Biochemist: The target is a DUF1963 domain-containing protein from Vibrionaceae, possibly just one domain of it: MYISLSKNDAVSFSYIGGKPMLPTDVRIPVHPDSGSQMTFFFQVLLPEWHKWAGKLISVFCVTDDFVLDRILPEMVVYNESGYNVDSDCIQFKQDFFKIIVSNIKQCTIKDEYKEVLRYQSLEISSCEANSFGFIGKKPKWLVGDESPLTLDGEAFFDFLFQINIDLYFPKLESAPKQKTENFEESSGIRDSYIDDYSLFAGNAVYFFGEKDSELVYMVSQS

The starting design is a 63-residue minibinder: RVPFGSLHEKALALDRDDLVEYMADLFRENRDESFALFNFFRRIVKRKGIDLSDEEIKAIARR

The predicted pose of the binder on its target:
Amino acid sequence: MYISLSKNDAVSFSYIGGKPMLPTDVRIPVHPDSGSQMTFFFQVLLPEWHKWAGKLISVFCVTDDFVLDRILPEMVVYNESGYNVDSDCIQFKQDFFKIIVSNIKQCTIKDEYKEVLRYQSLEISSCEANSFGFIGKKPKWLVGDESPLTLDGEAFFDFLFQINIDLYFPKLESAPKQKTENFEESSGIRDSYIDDYSLFAGNAVYFFGEKDSELVYMVSQS
Amino acid sequence: RVPFGSLHEKALALDRDDLVEYMADLFRENRDESFALFNFFRRIVKRKGIDLSDEEIKAIARR
């Protein structure tokens, strides 16, 4: 089934932008150094037919700063499937983004969140056109199967969902330009020349979760 | 905007020298998306097993 932009503004727990839904005691993620609010990109509610039915997967990323090794998901291997992932790969270097797994029954809208990205509702559809992503039992691999098998040598990953390559996230006019790497000799960080935000460099991203720890490992393809 | 979804098959098929020139062309044509292009090509280089470092790719971007 495809995850697609909804034509009608029916109430949905899956959406891009706006305000996140989180449990009362879960705080909105912040930049680890400055304490500034991370940008909420999207959330996806896993449907009743999925192994993780009723789990809400929320994605946050720093957009007011940039450090390559901290802002992109790390690939454990290339061109292989059935491998082990150490939990250290998921949690230590890549602290400019957060993937939060929540139970939908415990979530409420975080009204204190200052909106950055334009709200766009998502729905499950059989139609691939204008899709945002895909949810099913197996990934639809762009380049080839790079599925992990185990976390820390024991626990098994489940495929959760994937987002398409080349996604764009329109920002509100009031939101600042996204920071990106400056490749000039004076180096550092600059404002993006593009108003829309990008997530994880616009890669196709495949989300794999371990059910007991709720740790999420991401495979990126481009 | 760069349509990475339509470029990866071509990029994977190129040998090292052709890939370097392809990178240079795309970086020149798409300065607004330098980071996305860098990420795209660093992953292509790793998938192909080509000996190009991140710094060498950045140098190509500055050409």

Where does it sit?

Structural biologist: All the structures and outcomes here come from computation, not experiment. The binder's helix 3 lies against a largely hydrophobic target surface formed by Phe66, Leu68, Leu72, Phe183 and Ala201, and extends to the target's Tyr78. Helix 1 meets target loops around Val143 and Ile165, while helix 4 also reaches Phe183. The site includes acidic target residues such as Glu146, Glu181 and Asp196.

Biochemist: Each swap is in the binder, made on the best design so far and compared with it. Is the Lys58→Tyr mutant worth pursuing for binding?

Structural biologist: No, it is predicted to bind worse. Lys58, in helix 4, forms a salt bridge with the target's Glu181 and rests against Phe183. Tyrosine touches both and hydrogen-bonds to Glu181, but a neutral partner probably makes a poor substitute for the charge pair.

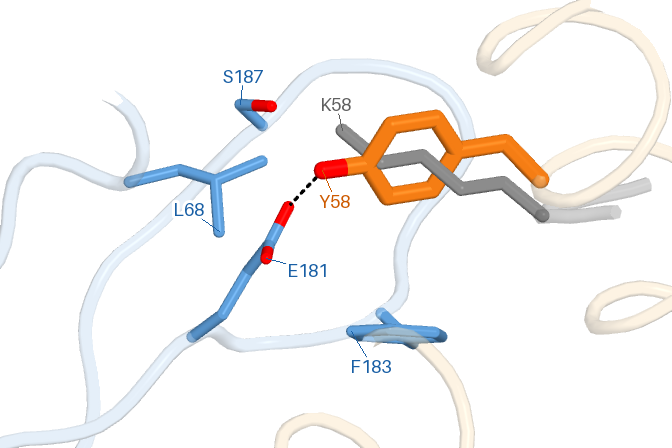
Lys58→Tyr near target Glu181 and Phe183, with the old side chain gray, the new one orange and target residues blue. These views use one predicted model apiece and draw its polar contacts as dashes; some don't hold up in repeat predictions, and the text doesn't count them.

Biochemist: Would Arg31→Leu with Ala61→Glu disrupt binding?

Structural biologist: Yes, predicted binding is severely disrupted. Loop residue Arg31 only grazes the target's Arg190, and Ala61 in helix 4 lies against Phe183. The mutant cannot be placed reliably, so its contacts are unknown. An added acid near this acidic target loop may be unwelcome, but either swap could be responsible.

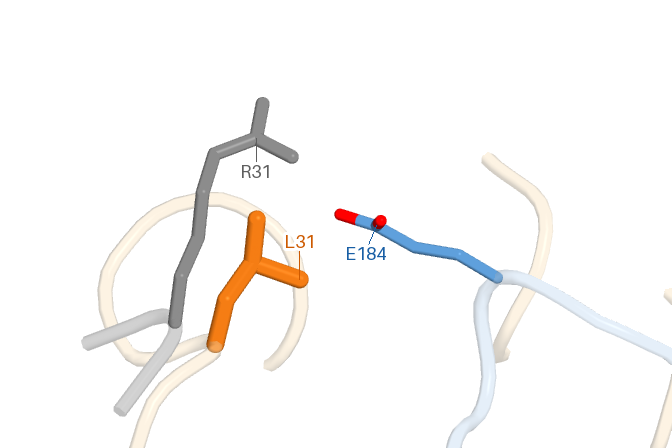
Arg31→Leu beside target Glu184.

Biochemist: Help me understand how Leu12→Phe with Lys58→Arg affects recognition of the target.

Structural biologist: Modelled recognition improves, and both swaps carry forward. Leu12 in helix 1 just brushes the target's Val143, and phenylalanine finds no consistent partner. Arg58 keeps the Glu181 salt bridge and the Phe183 contact. Elsewhere, the binder's Arg31 gains a backbone hydrogen bond to target Arg190. The contacts don't reveal which swap helps.

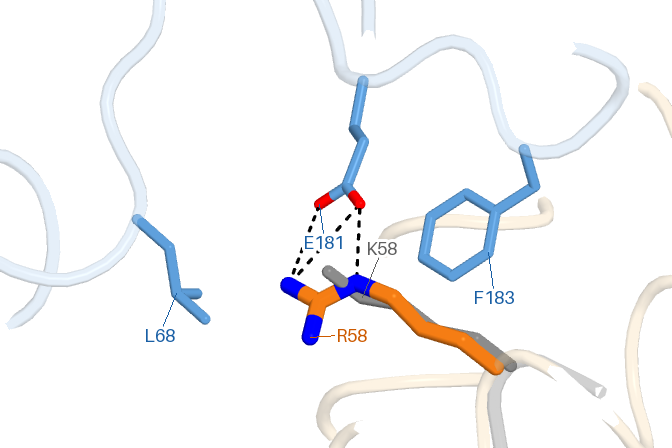
Lys58→Arg with target Leu68, Glu181 and Phe183.

Biochemist: Claim: the His8→Arg mutant binds better than the best design so far. Agree or disagree?

Structural biologist: Disagree; it is expected to bind far worse. His8 in helix 1 now sits against the target's Val143 and Ser222, hydrogen-bonding to the Ser222 backbone. Arginine touches Leu142 and Ser222 but gives up that bond and Val143. New contacts from the binder's Asn39 and Arg43 don't compensate. The compact ring probably fits better than a long, flexible chain.

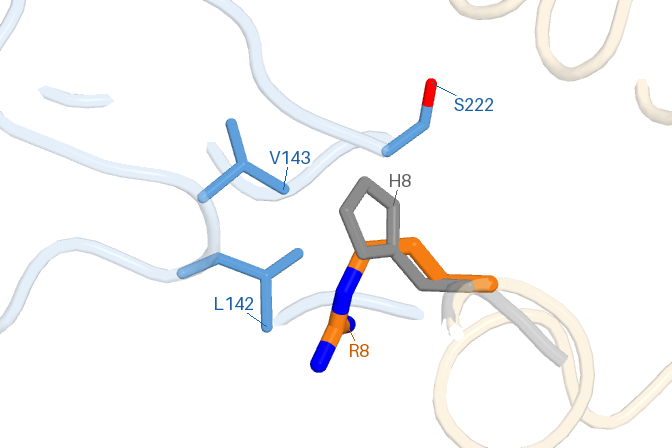
His8→Arg among target Leu142, Val143 and Ser222.

Biochemist: Is Arg43→Glu with Arg47→Leu worth pursuing?

Structural biologist: No, computed binding is far worse, with no trustworthy placement. Both positions are in helix 3. Arg43 hydrogen-bonds to the target's Tyr78 and touches Asn203. Arg47 forms a salt bridge with target Glu146, makes hydrogen bonds with Asn79 and the Ser220 backbone, and lies against Tyr78, Val143 and Gln221. Reversing one charge and removing the other plausibly dismantles this network, though their effects can't be separated.

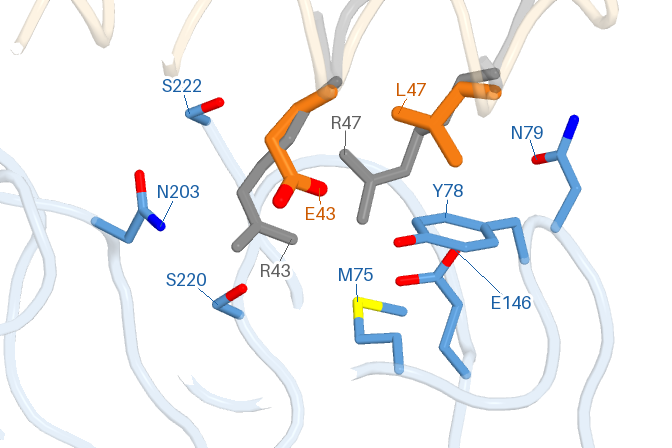
Arg43→Glu and Arg47→Leu with target Tyr78, Asn79, Glu146, Asn203 and Ser220.

Biochemist: Would Asp32→Tyr disrupt binding?

Structural biologist: Yes, the predicted disruption is large. Asp32, in the loop before helix 3, rests on the target's Tyr193, whereas tyrosine holds no lasting contact. The binder's Glu33 gains a salt bridge to target Arg190, but binder residues Arg1, Phe4 and Arg31 all lose contacts. That suggests the bulky ring shifts how the whole binder sits.

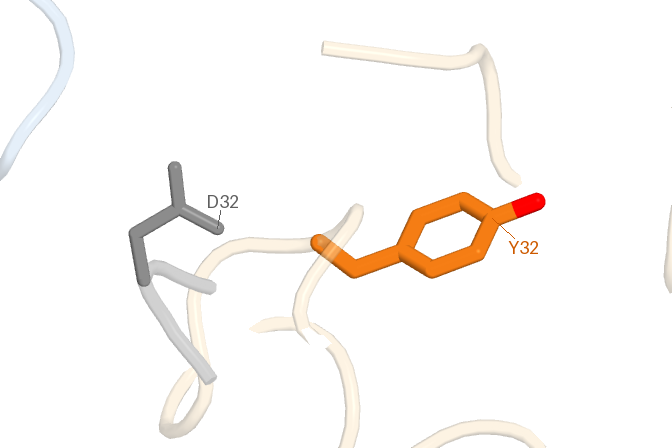
Asp32→Tyr, with the old binder laid onto the new pose and no target residue near enough to draw.

Biochemist: I wonder what Arg1→Trp with Asn39→Val does to recognition.

Structural biologist: Recognition suffers badly in the prediction. At the binder's N-terminus, tryptophan still touches the target's Tyr168 but loses arginine's salt bridge to Asp196. In helix 3, valine keeps target Ala201 and adds Leu72, but cannot make asparagine's hydrogen bond to Asn203. The binder's Arg31 also loses its bond to Arg190, and Arg43 trades its Tyr78 bond for one to Ser220. Losing either polar side chain could matter.

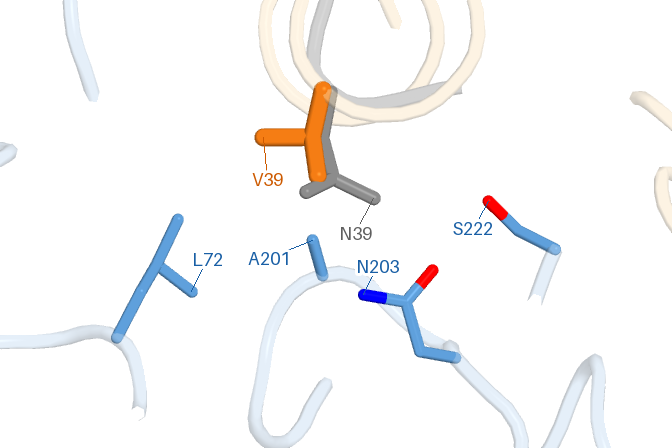
Asn39→Val near target Leu72, Ala201 and Asn203.

Biochemist: Suppose I claim Ala61→Tyr makes a better binder. Do you agree?

Structural biologist: I disagree; predicted binding is about equal, so alanine stays. Tyrosine preserves this helix 4 contact with the target's Phe183 and adds packing and a hydrogen bond with Glu184, while the binder's Arg31 loses its bond to Arg190. Gain and loss may cancel.

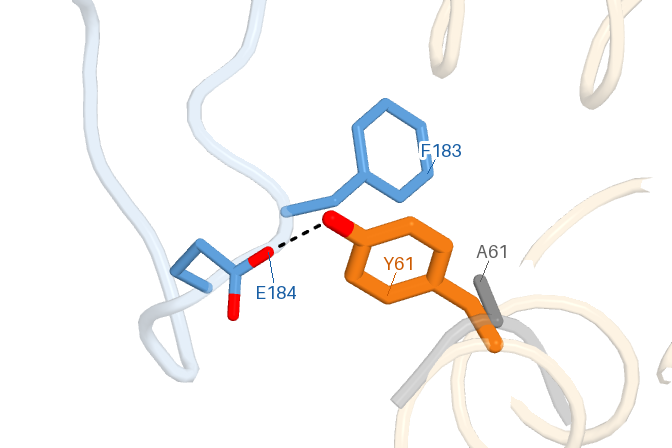
Ala61→Tyr beside target Phe183 and Glu184.

Biochemist: Is the mutant with Phe4→Tyr and Asp32→Pro worth taking further?

Structural biologist: No, it is modelled as binding far worse. In helix 1, tyrosine retains phenylalanine's contacts with the target's Ile165 and Asp166. Proline keeps target Tyr193 and adds Ile194, although neighbouring Arg31 loses its backbone bond to Arg190. These contacts hardly explain so large a drop; proline may constrain the loop, or the added hydroxyl may fit poorly.

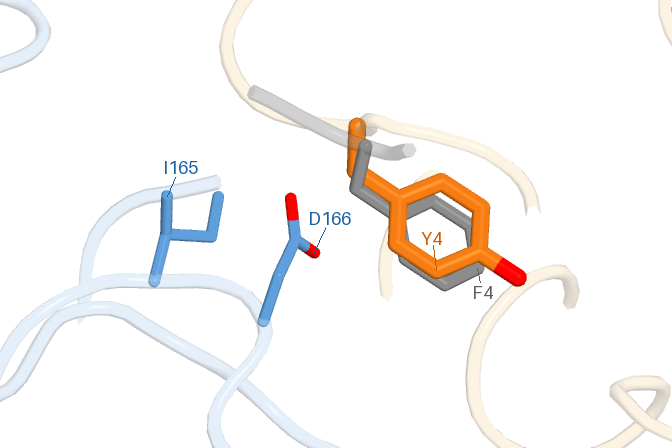
Phe4→Tyr with target Ile165 and Asp166.

Biochemist: Would Arg31→Pro with Arg47→His disturb binding?

Structural biologist: Yes, binding is predicted to weaken. In the best design so far, Arg31 has a salt bridge to the target's Glu184 as well as its backbone bond to Arg190. Proline loses both and merely skims Arg190 and Tyr193. His47 retains only target Tyr78, presumably being too short and too weakly charged to sustain arginine's network. Both swaps may contribute.

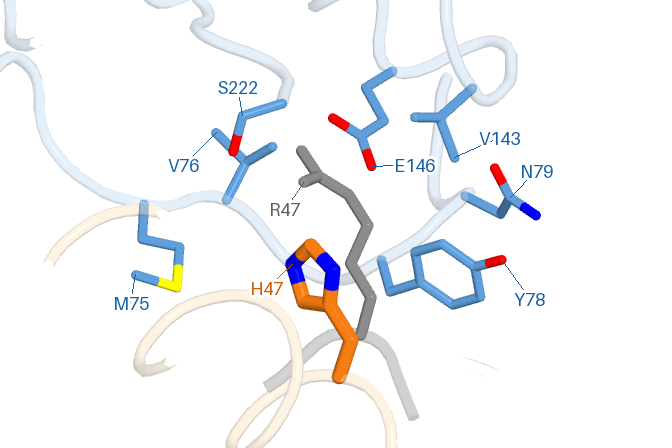
Arg47→His with target Tyr78, Asn79, Val143 and Glu146.

Biochemist: How does recognition respond to Phe35→Gln with Arg47→Lys?

Structural biologist: Computed recognition suffers greatly, and no dependable arrangement emerges. Phe35 in helix 3 nestles among the target's Phe66, Leu68, Leu72 and Ala201, an oily setting unlikely to suit glutamine. Lysine preserves the charge at position 47 but lacks arginine's broad hydrogen-bonding group. Either explanation is plausible.

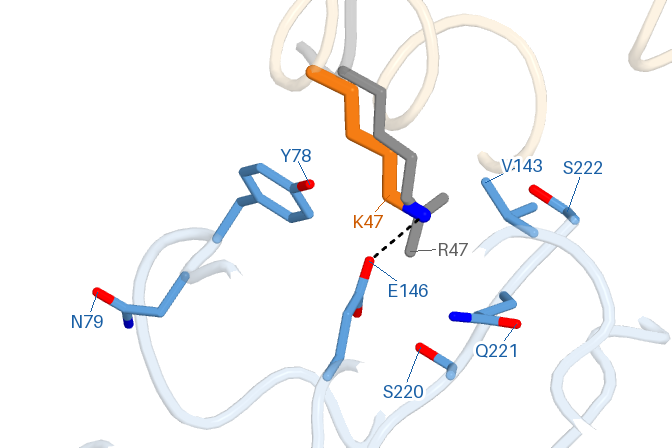
Arg47→Lys near target Tyr78, Asn79, Glu146 and Ser220.

Biochemist: Claim: Gly5→Tyr with Arg62→Ile beats the best design so far. Agree?

Structural biologist: Disagree; expected binding is far worse. In helix 1, tyrosine keeps glycine's backbone hydrogen bond to the target's Asp166 and adds contacts with Leu142 and Ile165. In helix 4, isoleucine touches target Phe183, as arginine does. The contacts leave this result unexplained.

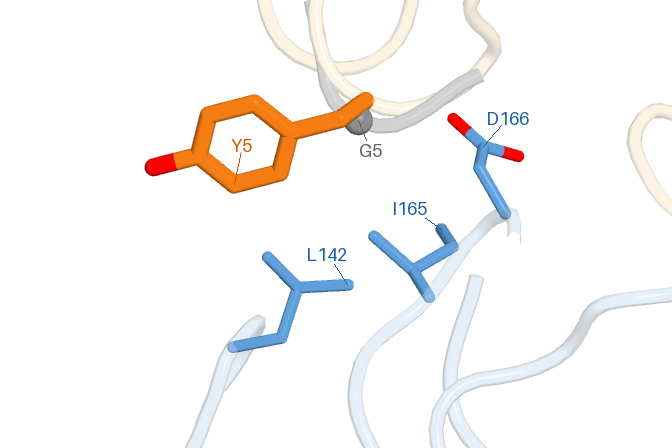
Gly5→Tyr among target Leu142, Ile165 and Asp166.

Biochemist: Is Arg1→Pro with Phe35→Ser worth pursuing?

Structural biologist: No, it is predicted to bind much worse. Proline stays against the target's Tyr168 but forfeits the Asp196 salt bridge. Serine keeps target Phe66 and hydrogen-bonds to Thr180 and the Glu181 backbone, but leaves Leu68, Leu72 and Ala201, although the binder's Asn39 now reaches Leu72. The new bonds probably can't repay the lost ring burial and charge pair together.

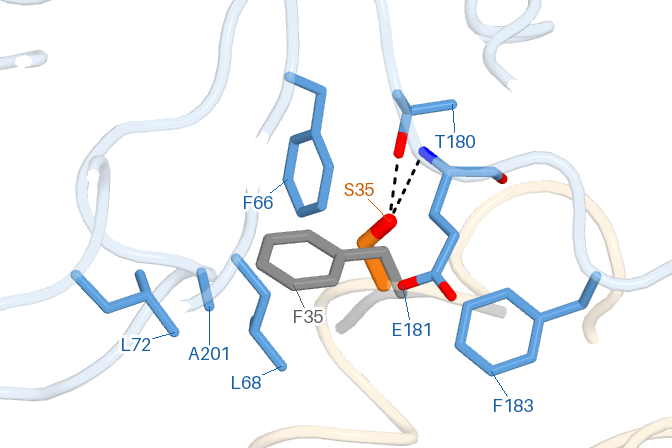
Phe35→Ser with target Phe66, Leu68, Leu72, Thr180, Glu181 and Ala201.

Biochemist: Would Phe4→Asn disrupt binding?

Structural biologist: Yes, modelled binding falls sharply. Asparagine still touches the target's Ile165 but loses the packing and backbone hydrogen bond with Asp166. The binder's Gly5, Arg31 and Glu33 lose hydrogen bonds to the target too. The ring may seat helix 1 so that its backbone can engage Asp166.

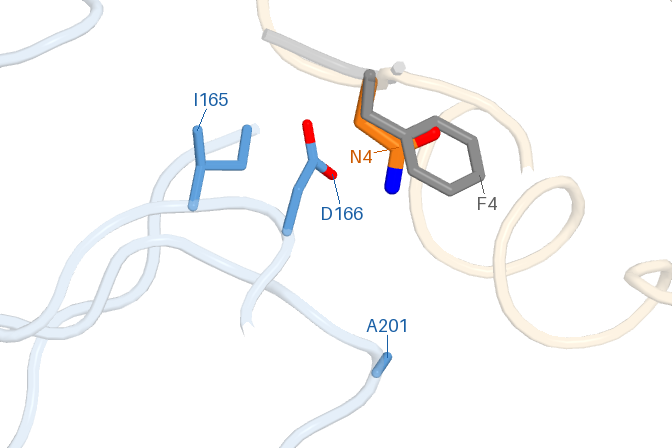
Phe4→Asn beside target Ile165, Asp166 and Ala201.

Biochemist: Could you explain the effect of Arg31→Asp with Lys46→Val on recognition?

Structural biologist: Predicted recognition suffers heavily. Aspartate keeps the backbone bond to the target's Arg190 but loses the Glu184 salt bridge, and may repel that acid. Valine in helix 3 touches target Tyr78, as lysine does. Both swaps make the binder less positive, which could hurt at this acidic site, but neither is isolated.

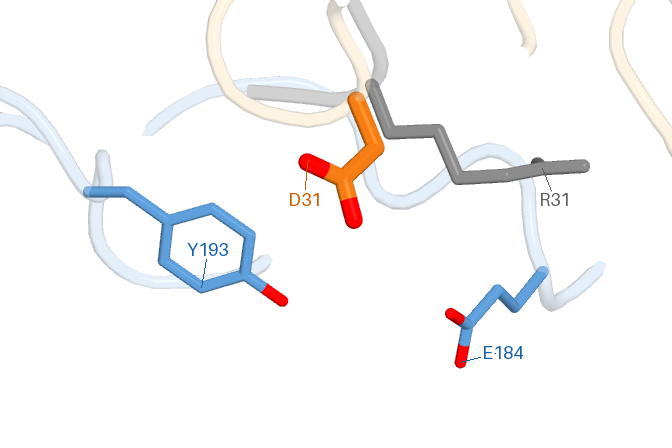
Arg31→Asp near target Glu184 and Tyr193.

Biochemist: Claim: the Asn39→Asp mutant is a better binder. Agree or disagree?

Structural biologist: Agree, it is computed to bind better, and the swap carries forward. Like asparagine, aspartate lies against the target's Ala201 and hydrogen-bonds to Asn203. These unchanged helix 3 contacts don't explain the gain, though a charged acceptor of similar shape might strengthen the bond.

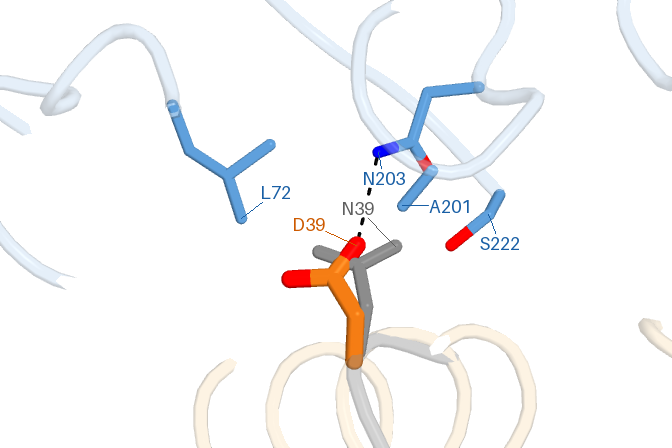
Asn39→Asp with target Leu72, Ala201 and Asn203.

Biochemist: Is Pro3→Arg worth pursuing?

Structural biologist: Not for binding; the prediction is essentially unchanged, so proline stays. Either residue in this N-terminal loop makes only glancing contact with the target's Asp166, and the added charge forms no salt bridge.

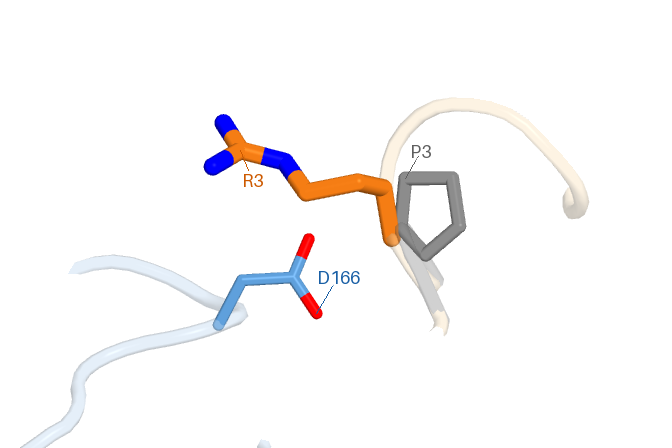
Pro3→Arg beside target Asp166.

Biochemist: Would His8→Asn with Arg58→Ile disrupt binding?

Structural biologist: Yes, weaker binding is expected. Asparagine preserves the contact and hydrogen bond with the target's Ser222 but loses Val143. Isoleucine keeps target Phe183 but loses the Glu181 salt bridge. Both losses echo the single swaps at these positions, so either may contribute.

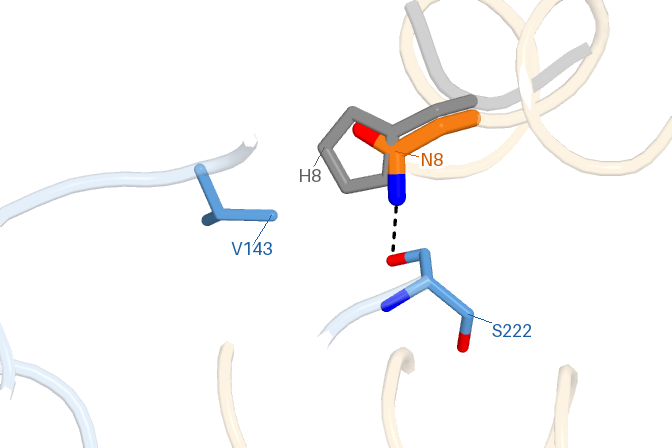
His8→Asn near target Val143 and Ser222.

Biochemist: Which design comes out best overall?

Structural biologist: The one carrying Leu12→Phe, Asn39→Asp and Lys58→Arg. It is predicted to bind far better than the start, with a confidently modelled interface. Its sequence is: RVPFGSLHEKAFALDRDDLVEYMADLFRENRDESFALFDFFRRIVKRKGIDLSDEEIRAIARR

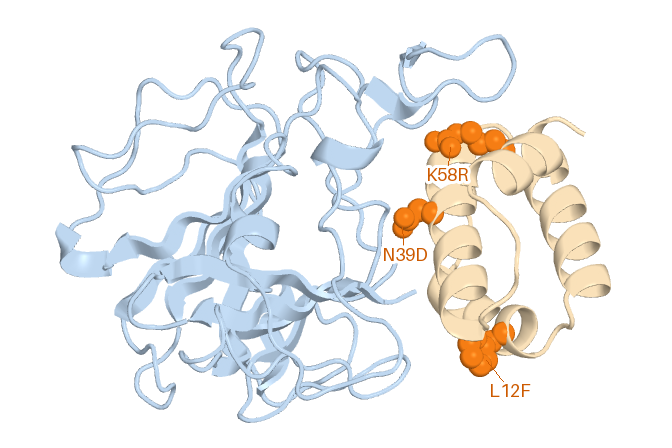
The whole final complex, with the target pale blue, the binder pale orange and side chains that differ from the start as orange spheres.

Biochemist: What does this target want from a binder?

Structural biologist: The predictions favor a hydrophobic centre surrounded by well-placed polar partners. In helix 3, that means Phe35 against the target patch of Phe66, Leu68, Leu72 and Ala201, aspartate at 39 for Asn203, and arginine at 47 for the network around Glu146. The binder's Phe38 also covers target Leu68 and Phe183, though no swap tests it. In helix 1, they favor phenylalanine at 4 beside target Ile165, and histidine at 8 reaching both Val143 and Ser222. Around the edge, they favor positive side chains at binder positions 1 and 58 for target Asp196 and Glu181, and probably arginine at 31.

Single swaps support the preferences at 4, 8, 32, 39 and 58; those at 1, 31, 35 and 47 rest on paired swaps and are less certain. The predictions argue against replacing interface phenylalanines with polar residues, removing salt bridges, or putting a bulky ring in place of Asp32. Extra contacts alone are no assurance of better predicted binding.